User: The target is 50S ribosomal protein L13 from the Parcubacteria group, possibly just one domain: MEPAHITIDATGKSMGRLATQVVRVLLGKHTPEYKRNLQQVCPLVSIEHIDAVRFTGKKLSQKVYRYHTGYMGHLKEIKVKALFAAKPSAVFMHTIRGMLPKNNQRDKLLKNIIFT

The starting binder is an antibody Fv: VH: QVQLVQSGAEVKKPGSSVKVSCKASGYTFTNSYFHWVRQAPGQGLEWMGIIIVRSDSAYYNQRFKGRVTITADESTSTAYMELSSLRSEDTAVYYCARSSLTNPTELYWGQGTLVTVSS VL: DIVMTQTPLSLSVTPGQPASISCRSSQSVLDSTGKTLLHWYLQKPGQSPQLLIYKVSNRASGVPDRFSGSGSGTDFTLKISRVEAEDVGVYYCMQQLNQLLTFGQGTKLEIK

A model of the two together, with the target as the first chain:
């Protein structure tokens, strides 16, 4: 029987490896249903100690997120390293979002990630 | 305080269906697992399945595959378990049990609902 | 699926004497964070199950210290150092790995 809830300890893991692991779980790539292109029920993924995940790679430390605010469309930037120091879960969720297929299921899959 | 109130006892005929409700109060309903567990007279506890309210995903004990449907209605904060094609062996007390997604170890149990299947 | 096997299935104890209940899982109930998700419940006559011991050895709130849990791997034990009349009921071990619950068969404890 497939897990309903999977818990992962983020302590000492690299952001990239953790993200890859979580994406595989959310997409069910390890299950027979995935290989047969069958829709499966996605487990809840809880991540413990996201604040202890390792910030790896110079690209992450130099990276910025860019977005437009309001109706004026002003471009804003935030350094990923600074956001990671304040809220590492936000950086992780942004990473996961970029790794998921861009379809109507993406936001539903993201709801299955919680941080404890 | 977490409270789970289940629907009242039911008497059913073989071949029919029963739907037991479990109304929850005391916190955000979407932050819940709901398990369903039954106990035949004089017998042990048997897990039937779980629903994750946040994702509307249900998982079932394979012994009940095809006969059990577990659902949740966020607007009424109520979880449901429906068992179809009832047999006399389905006579049992049916419990709902809730835990939070962030501290899932602690289960809070409803009072139980007796379902009697007899001809 | 993880099968939980309890022994004995019935236990008759003189008040004040110790009792011991064993539970064996068919496979590991250790989660990926190092927690062993094995719990003990007591169902008193006419009541819903109530948690006694969680994660092998932790007493739930309000549970007397005469109850203790131990074990590792796949073998677990619930001990009652001095059985009292209020301890009558059916004891279940339960595994909670991945939120897919399995109960042992239950151990009925009676007073001689």
């Amino acid at each position: 029987m497939e897990p309903a809830h999977i818990t992962i300890d983020a302590t000492g893991k690299s952001m990239g490896r953790l993200a890859t692991q979580v994406v595989r779980v959310l997409l069910g790539k390890h299950t027979p249903e995935y290989k047969r292109n069958l829709q499966q029920v996605c487990p809840l993924v809880s991540i413990e100690h996201i604040d202890a995940v390792r910030f790896t790679g110079k690209k992450l430390s130099q990276k910025v997120y860019r977005y437009h605010t309001g109706y004026m469309g002003h471009l804003k930037e935030i350094k990923v390293k600074a956001l990671f120091a304040a809220k590492p879960s936000a950086v992780f969720m942004h990473t996961i979002r970029g790794m998921l297929p861009k379809n109507n299921q993406r936001d539903k899959l993201l709801k299955n990630i919680i941080f404890t | 305080q977490v409270q789970l109130v289940q629907s009242g006892a039911e008497v059913k005929k073989p071949g029919s269906s029963v739907k037991v409700s479990c109304k929850a109060s005391g916190y955000t309903f979407t932050n819940s697992y709901f398990h369903w567990v039954r106990q035949a007279p004089g017998q042990g506890l048997e897990w039937m399945g779980i629903i994750i309210v946040r994702s509307d995903s249900a998982y079932y004990n394979q012994r009940f595959k095809g006969r059990v449907t577990i659902t949740a209605d966020e607007s009424t904060s109520t979880a449901y378990m429906e068992l179809s094609s009832l047999r006399s062996e389905d006579t049992a007390v049916y419990y709902c049990a809730r835990s939070s997604l962030t501290n899932p170890t602690e289960l809070y149990w409803g009072q139980g609902t007796l379902v009697t299947v007899s001809s | 699926d993880i099968v939980m096997t309890q022994t004995p299935l019935s236990l008759s104890v003189t008040p004040g004497q110790p009792a011991s209940i064993s539970c064996r899982s068919s496979q590991s109930v250790l989660d990926s964070t190092g927690k062993t998700l094995l719990h003990w419940y007591l169902q008193k006559p006419g009541q819903s199950p109530q948690l006694l011991i969680y994660k092998v050895s932790n007493r739930a709130s309000g549970v007397p210290d005469r109850f203790s849990g131990s074990g590792s791997g796949t073998d677990f034990t619930l001990k009652i150092s001095r059985v009292e009349a209020e301890d009558v009921g059916v004891y279940y071990c339960m595994q909670q790995l991945n939120q897919l619950l399995t109960f042992g068969q239950g151990t009925k404890l009676e007073i001689k």

Where do they meet?

Model: All structures and binding effects described here are computed, not measured. Numbering is sequential along each chain.

The site combines the target's N-terminal stretch, the strand around L44 and the C-terminal end. Heavy CDR-H2 covers target P3, A4, V41 and L44, while CDR-H3 reaches L44 and T116. Light CDR-L1 lies by target T7 to D9 and E48. In CDR-L3, light N98 pairs its backbone with that of target A4 and H5.

Each trial is compared with the template, the best design so far.

User: What do heavy T102F and light S32H do together?

Model: Predicted binding is weaker, so neither is kept. In the template, heavy T102 rests against target T116, and light S32 hydrogen-bonds to the backbone of target T7. The variant has no reliable pose, and the two effects cannot be separated.

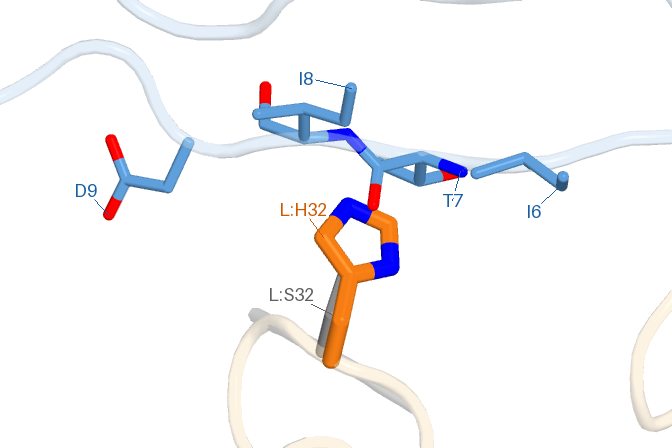
Light S32H overlaid on the template's pose near target I6 to D9, with the old side chain gray, the new one orange and target residues blue. Throughout, dashed lines are the polar contacts of just the one model drawn; the text counts only contacts that most of the models share.

User: And heavy R54E?

Model: The predicted effect is negative, and the template stands. Heavy R54 only grazes target L44, K111 and I114. Glutamate reverses the charge and shortens the reach, but it cannot be placed with confidence, and such faint contacts do not explain the loss.

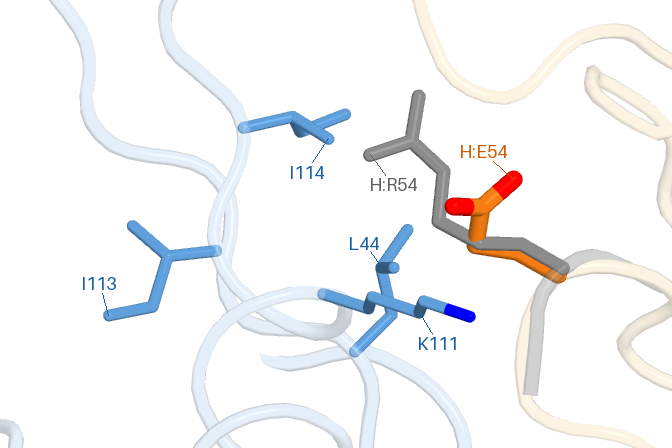
Heavy R54E laid onto the template's pose beside target L44, K111 and I114.

User: What about light T33N?

Model: It is inferior by the score and is dropped. Light T33 sits against target T7, I8 and D9. Asparagine lacks threonine's branched shape and methyl group, which may matter here, though the variant's pose is uncertain.

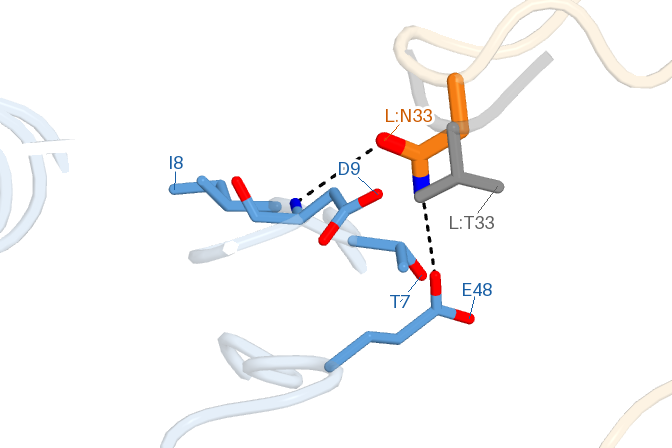
Light T33N with target T7, I8, D9 and E48.

User: How does light L100F fare?

Model: Predicted binding is weaker, so leucine stays. Light L100, in CDR-L3, meets target M1, a natural hydrophobic pairing. A rigid ring may fit less well, but there is no dependable pose to show it.

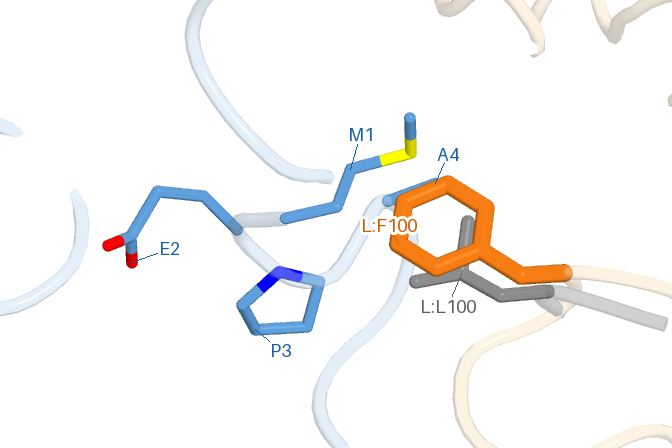
Light L100F beside target M1 to A4.

User: What happens with heavy L101V and T102Y?

Model: The predicted effect is positive, and this becomes the template. Before, heavy L101 touches target L44 and heavy T102 touches target T116. Now the valine meets both L44 and I114, and the tyrosine also lies against I114. Heavy S57 gains a hydrogen bond to the backbone of target C42. CDR-H3 seems to cover the hydrophobic strand residues better, though neither replacement can be credited alone.

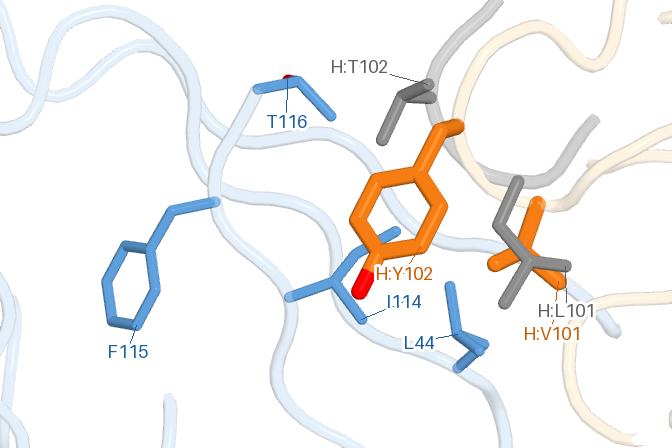
Heavy L101V and T102Y with target L44 and I114 to T116.

User: What does light T33N do on this template?

Model: Predicted binding is much weaker, and threonine is retained. Light T33 here fits against target T7 and E48, whereas asparagine only hydrogen-bonds to E48. That polar bond apparently cannot make up for the lost packing.

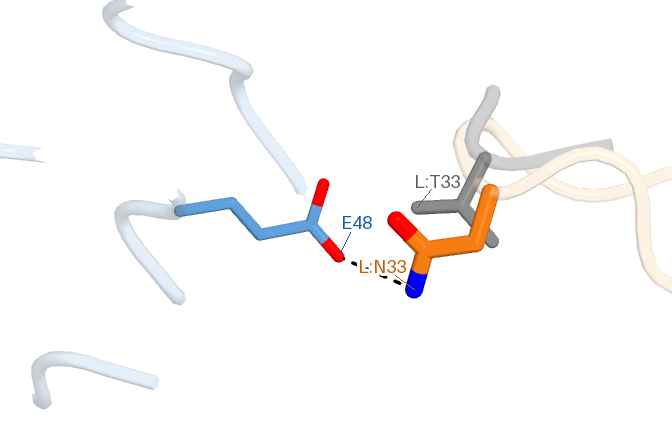
Light T33N near target E48, with the old binder laid onto the new pose.

User: And heavy I52E with Y59A?

Model: The pair is far inferior by the score and is discarded. Heavy I52 contacts target A4, P43 and L44. Heavy Y59 spans target E2, P3, A4 and V41 and hydrogen-bonds to the P3 backbone. No trustworthy pose emerges, but adding a charge and removing a ring would both plausibly harm this largely nonpolar patch.

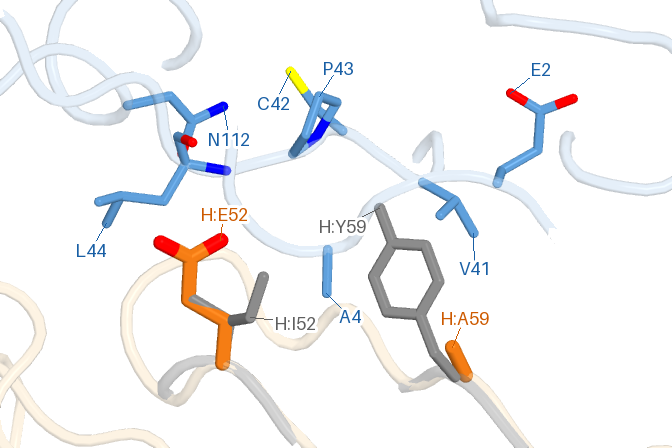
Heavy I52E and Y59A overlaid on the template's pose near target E2, A4 and V41 to L44.

User: What about heavy Y33S?

Model: Predicted binding is stronger, so the template takes this replacement. Heavy Y33, in CDR-H1, touches and hydrogen-bonds to target H5. Serine makes no lasting contact, while heavy R54 gains packing against target I114. Removing the ring may let the neighbouring loop settle, but the local contacts do not explain the gain.

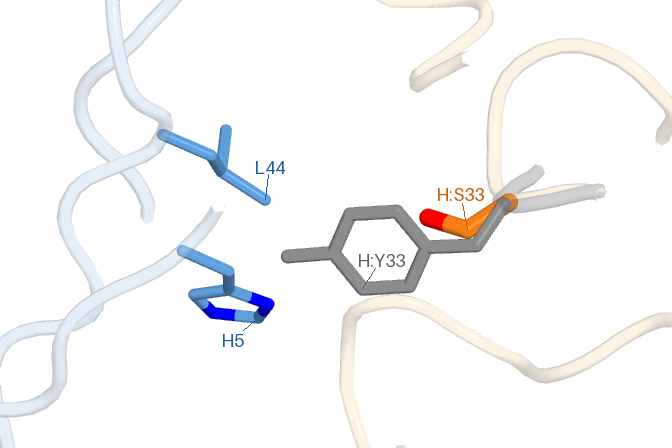
Heavy Y33S with target H5 and L44.

User: How do heavy R54E and S57D do?

Model: The predicted effect is strongly negative, leaving the template unchanged. Heavy R54 lies along target K111 and I114, and heavy S57 bonds to the backbone of target C42. The variant cannot be placed reliably. Two more acids beside heavy D56 may concentrate too much negative charge in CDR-H2.

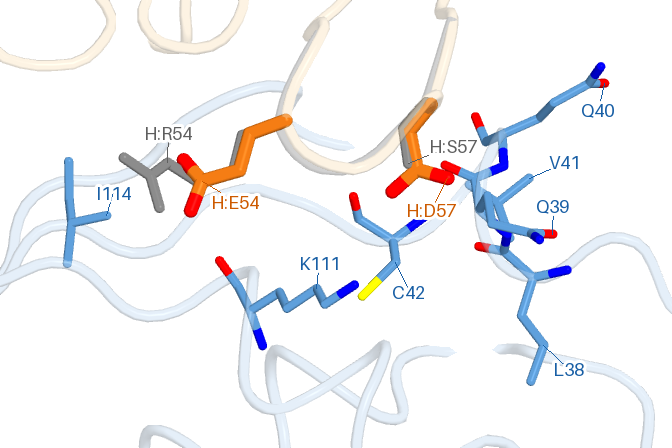
Heavy R54E and S57D laid onto the template's pose near target V41, C42, K111 and I114.

User: And heavy D56G?

Model: The predicted effect is about neutral, and the template keeps aspartate. Heavy D56 merely brushes target Q40, and glycine has no steady partner. Heavy R54 trades its contact with target I114 for a bond to the K111 backbone, and light K35 gains a salt bridge to target E48. The aspartate seems to contribute little.

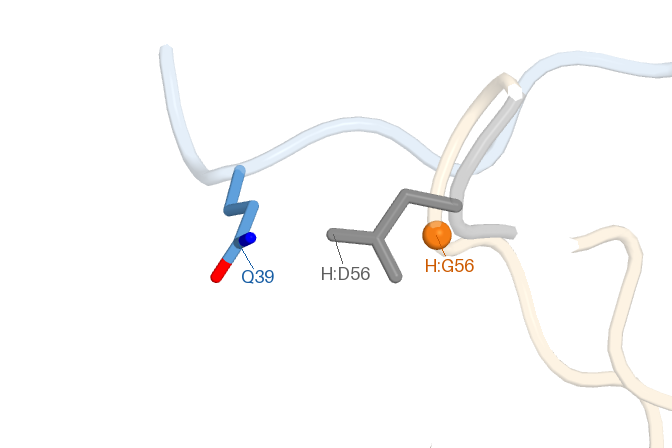
Heavy D56G near target Q39.

User: What comes of heavy V101I with light T33N?

Model: Predicted binding is weaker, and neither carries forward. Isoleucine touches target L44 and I114 just as valine does. Light T33 rests on target T7, D9 and E48; asparagine keeps D9 and hydrogen-bonds to its backbone and to E48, but loses T7. Its earlier results make T33N the likelier cause, though V101I is not tested alone.

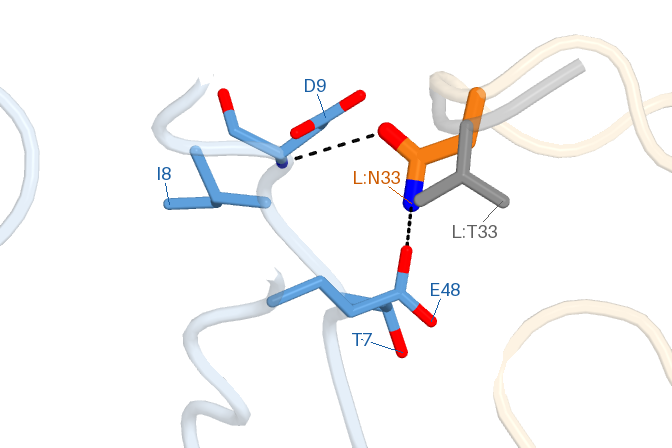
Light T33N beside target T7 to D9 and E48.

User: And heavy R54G with S57V?

Model: Predicted binding is much weaker, so both are dropped. Glycine removes the side chain that reaches target K111 and I114, and valine lacks the hydroxyl that bonds to the target C42 backbone. Either loss could loosen CDR-H2, but the variant's placement is too uncertain to tell.

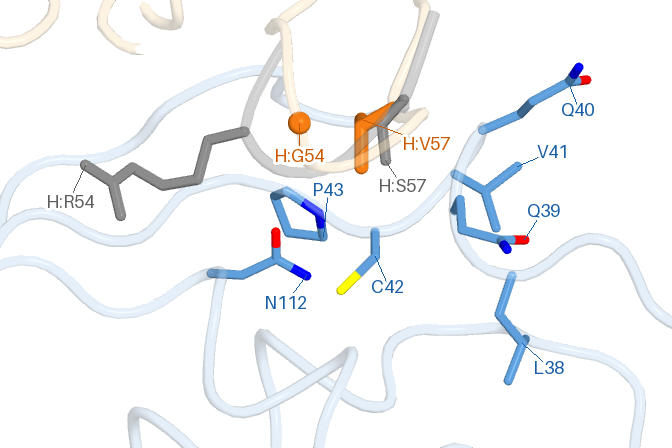
Heavy R54G and S57V laid onto the template's pose near target L38 to P43 and N112.

User: What about heavy S57H with light T33K?

Model: This variant is inferior by the score, so the template holds. Histidine loses serine's bond to the target C42 backbone and only skims Q40 and V41. Lysine keeps target T7 and forms a salt bridge with E48, but gives up D9. Heavy R54 gains target L44, while heavy Y59 loses target P3. The new contacts appear not to offset the losses.

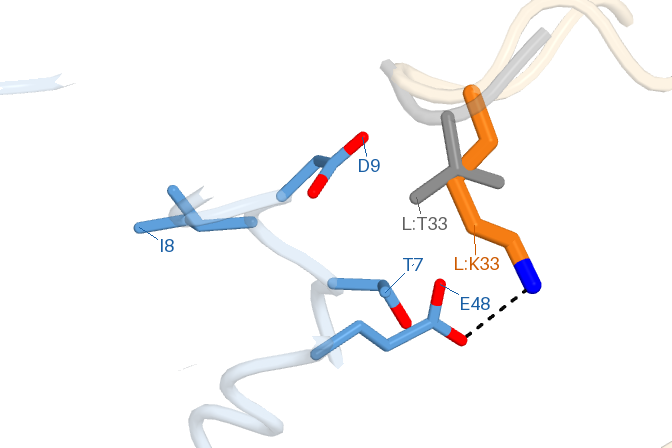
Light T33K with target T7 to D9 and E48.

User: How do heavy D56L and Y59D fare?

Model: The predicted effect is strongly negative, and neither is kept. Heavy position 56 stays peripheral, brushing target V41 instead of Q40. Heavy Y59 covers target P3, A4 and V41 and bonds to the C42 backbone; aspartate keeps only P3 and A4, bonding to the A4 backbone. The pose shifts: heavy I52 gains target H5 and heavy S57 gains target A4, but heavy R54 leaves target I114 and light N98 loses its backbone pairing. The tyrosine may help hold the binder in register.

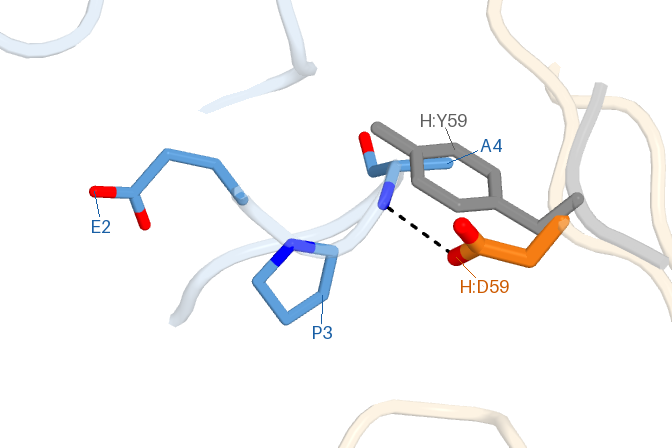
Heavy Y59D near target E2 to A4, with the old binder laid onto the new pose.

User: What does heavy S57N do?

Model: It is superior by the score and joins the template. Like serine, asparagine hydrogen-bonds to the target C42 backbone, and it also rests against V41. Heavy R54 gains contact with target L44 and a bond to the K111 backbone. The neutral amide seems to add packing while preserving the polar link.

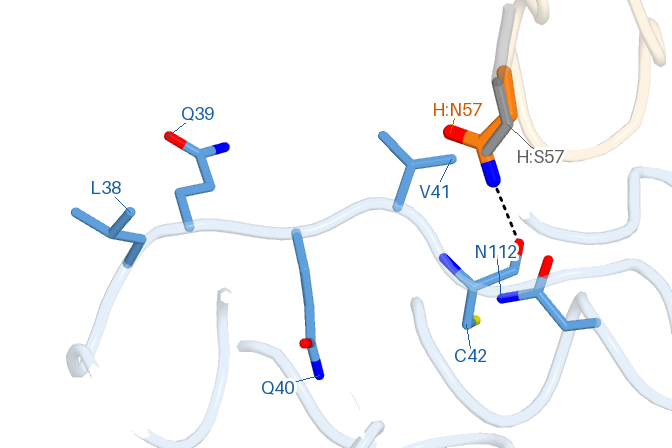
Heavy S57N with target L38 to C42 and N112.

User: And light L100Q?

Model: Predicted binding is far weaker, so leucine remains. Light L100 lies against target M1, whereas glutamine meets target V41 in a different pose. A polar side chain probably holds the methionine poorly.

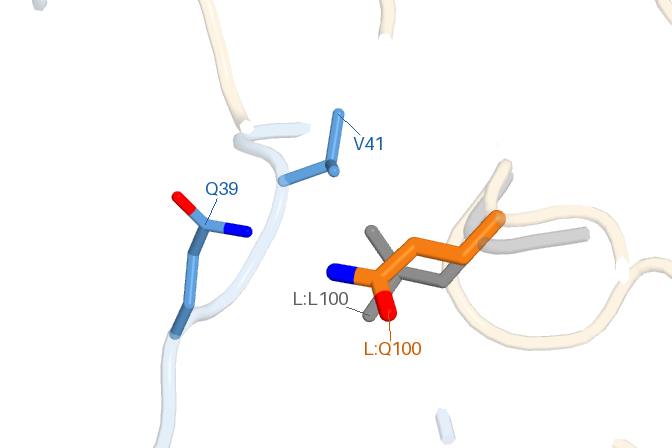
Light L100Q near target Q39 and V41, with the old binder laid onto the new pose.

User: Which design is best overall, and what does this target want?

Model: The best carries heavy Y33S, S57N, L101V and T102Y. It is far superior to the start by the score, with a confidently predicted interface: VH: QVQLVQSGAEVKKPGSSVKVSCKASGYTFTNSSFHWVRQAPGQGLEWMGIIIVRSDNAYYNQRFKGRVTITADESTSTAYMELSSLRSEDTAVYYCARSSVYNPTELYWGQGTLVTVSS VL: DIVMTQTPLSLSVTPGQPASISCRSSQSVLDSTGKTLLHWYLQKPGQSPQLLIYKVSNRASGVPDRFSGSGSGTDFTLKISRVEAEDVGVYYCMQQLNQLLTFGQGTKLEIK

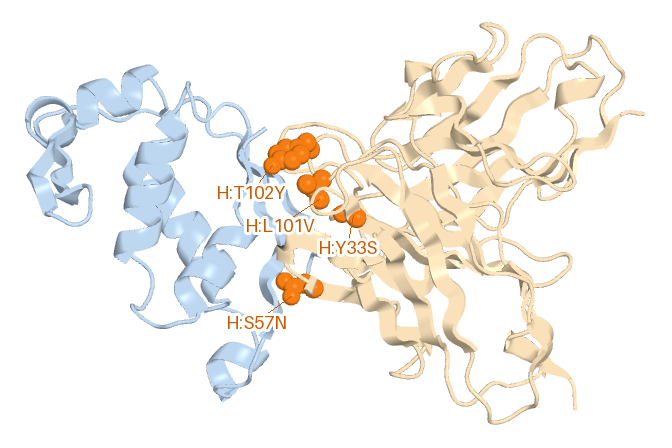
The final complex, target pale blue and binder pale orange, with side chains that differ from the start as orange spheres.

The predictions favor nonpolar cover for target P3, A4, V41, L44 and I114, from aliphatic heavy I52 and V101 and aromatic heavy Y59 and Y102. They favor a long arginine at heavy 54, a neutral amide at heavy 57 to bond with the target C42 backbone, and small serine over tyrosine at heavy 33. In the light chain, they favor T33 against target T7 and L100 against target M1, with the backbone pairing of light N98 intact.

They disfavor asparagine at light 33, phenylalanine or glutamine at light 100, and glutamate at heavy 54. Acids at heavy 52, 57 and 59 also look best avoided, though that evidence comes only from paired replacements.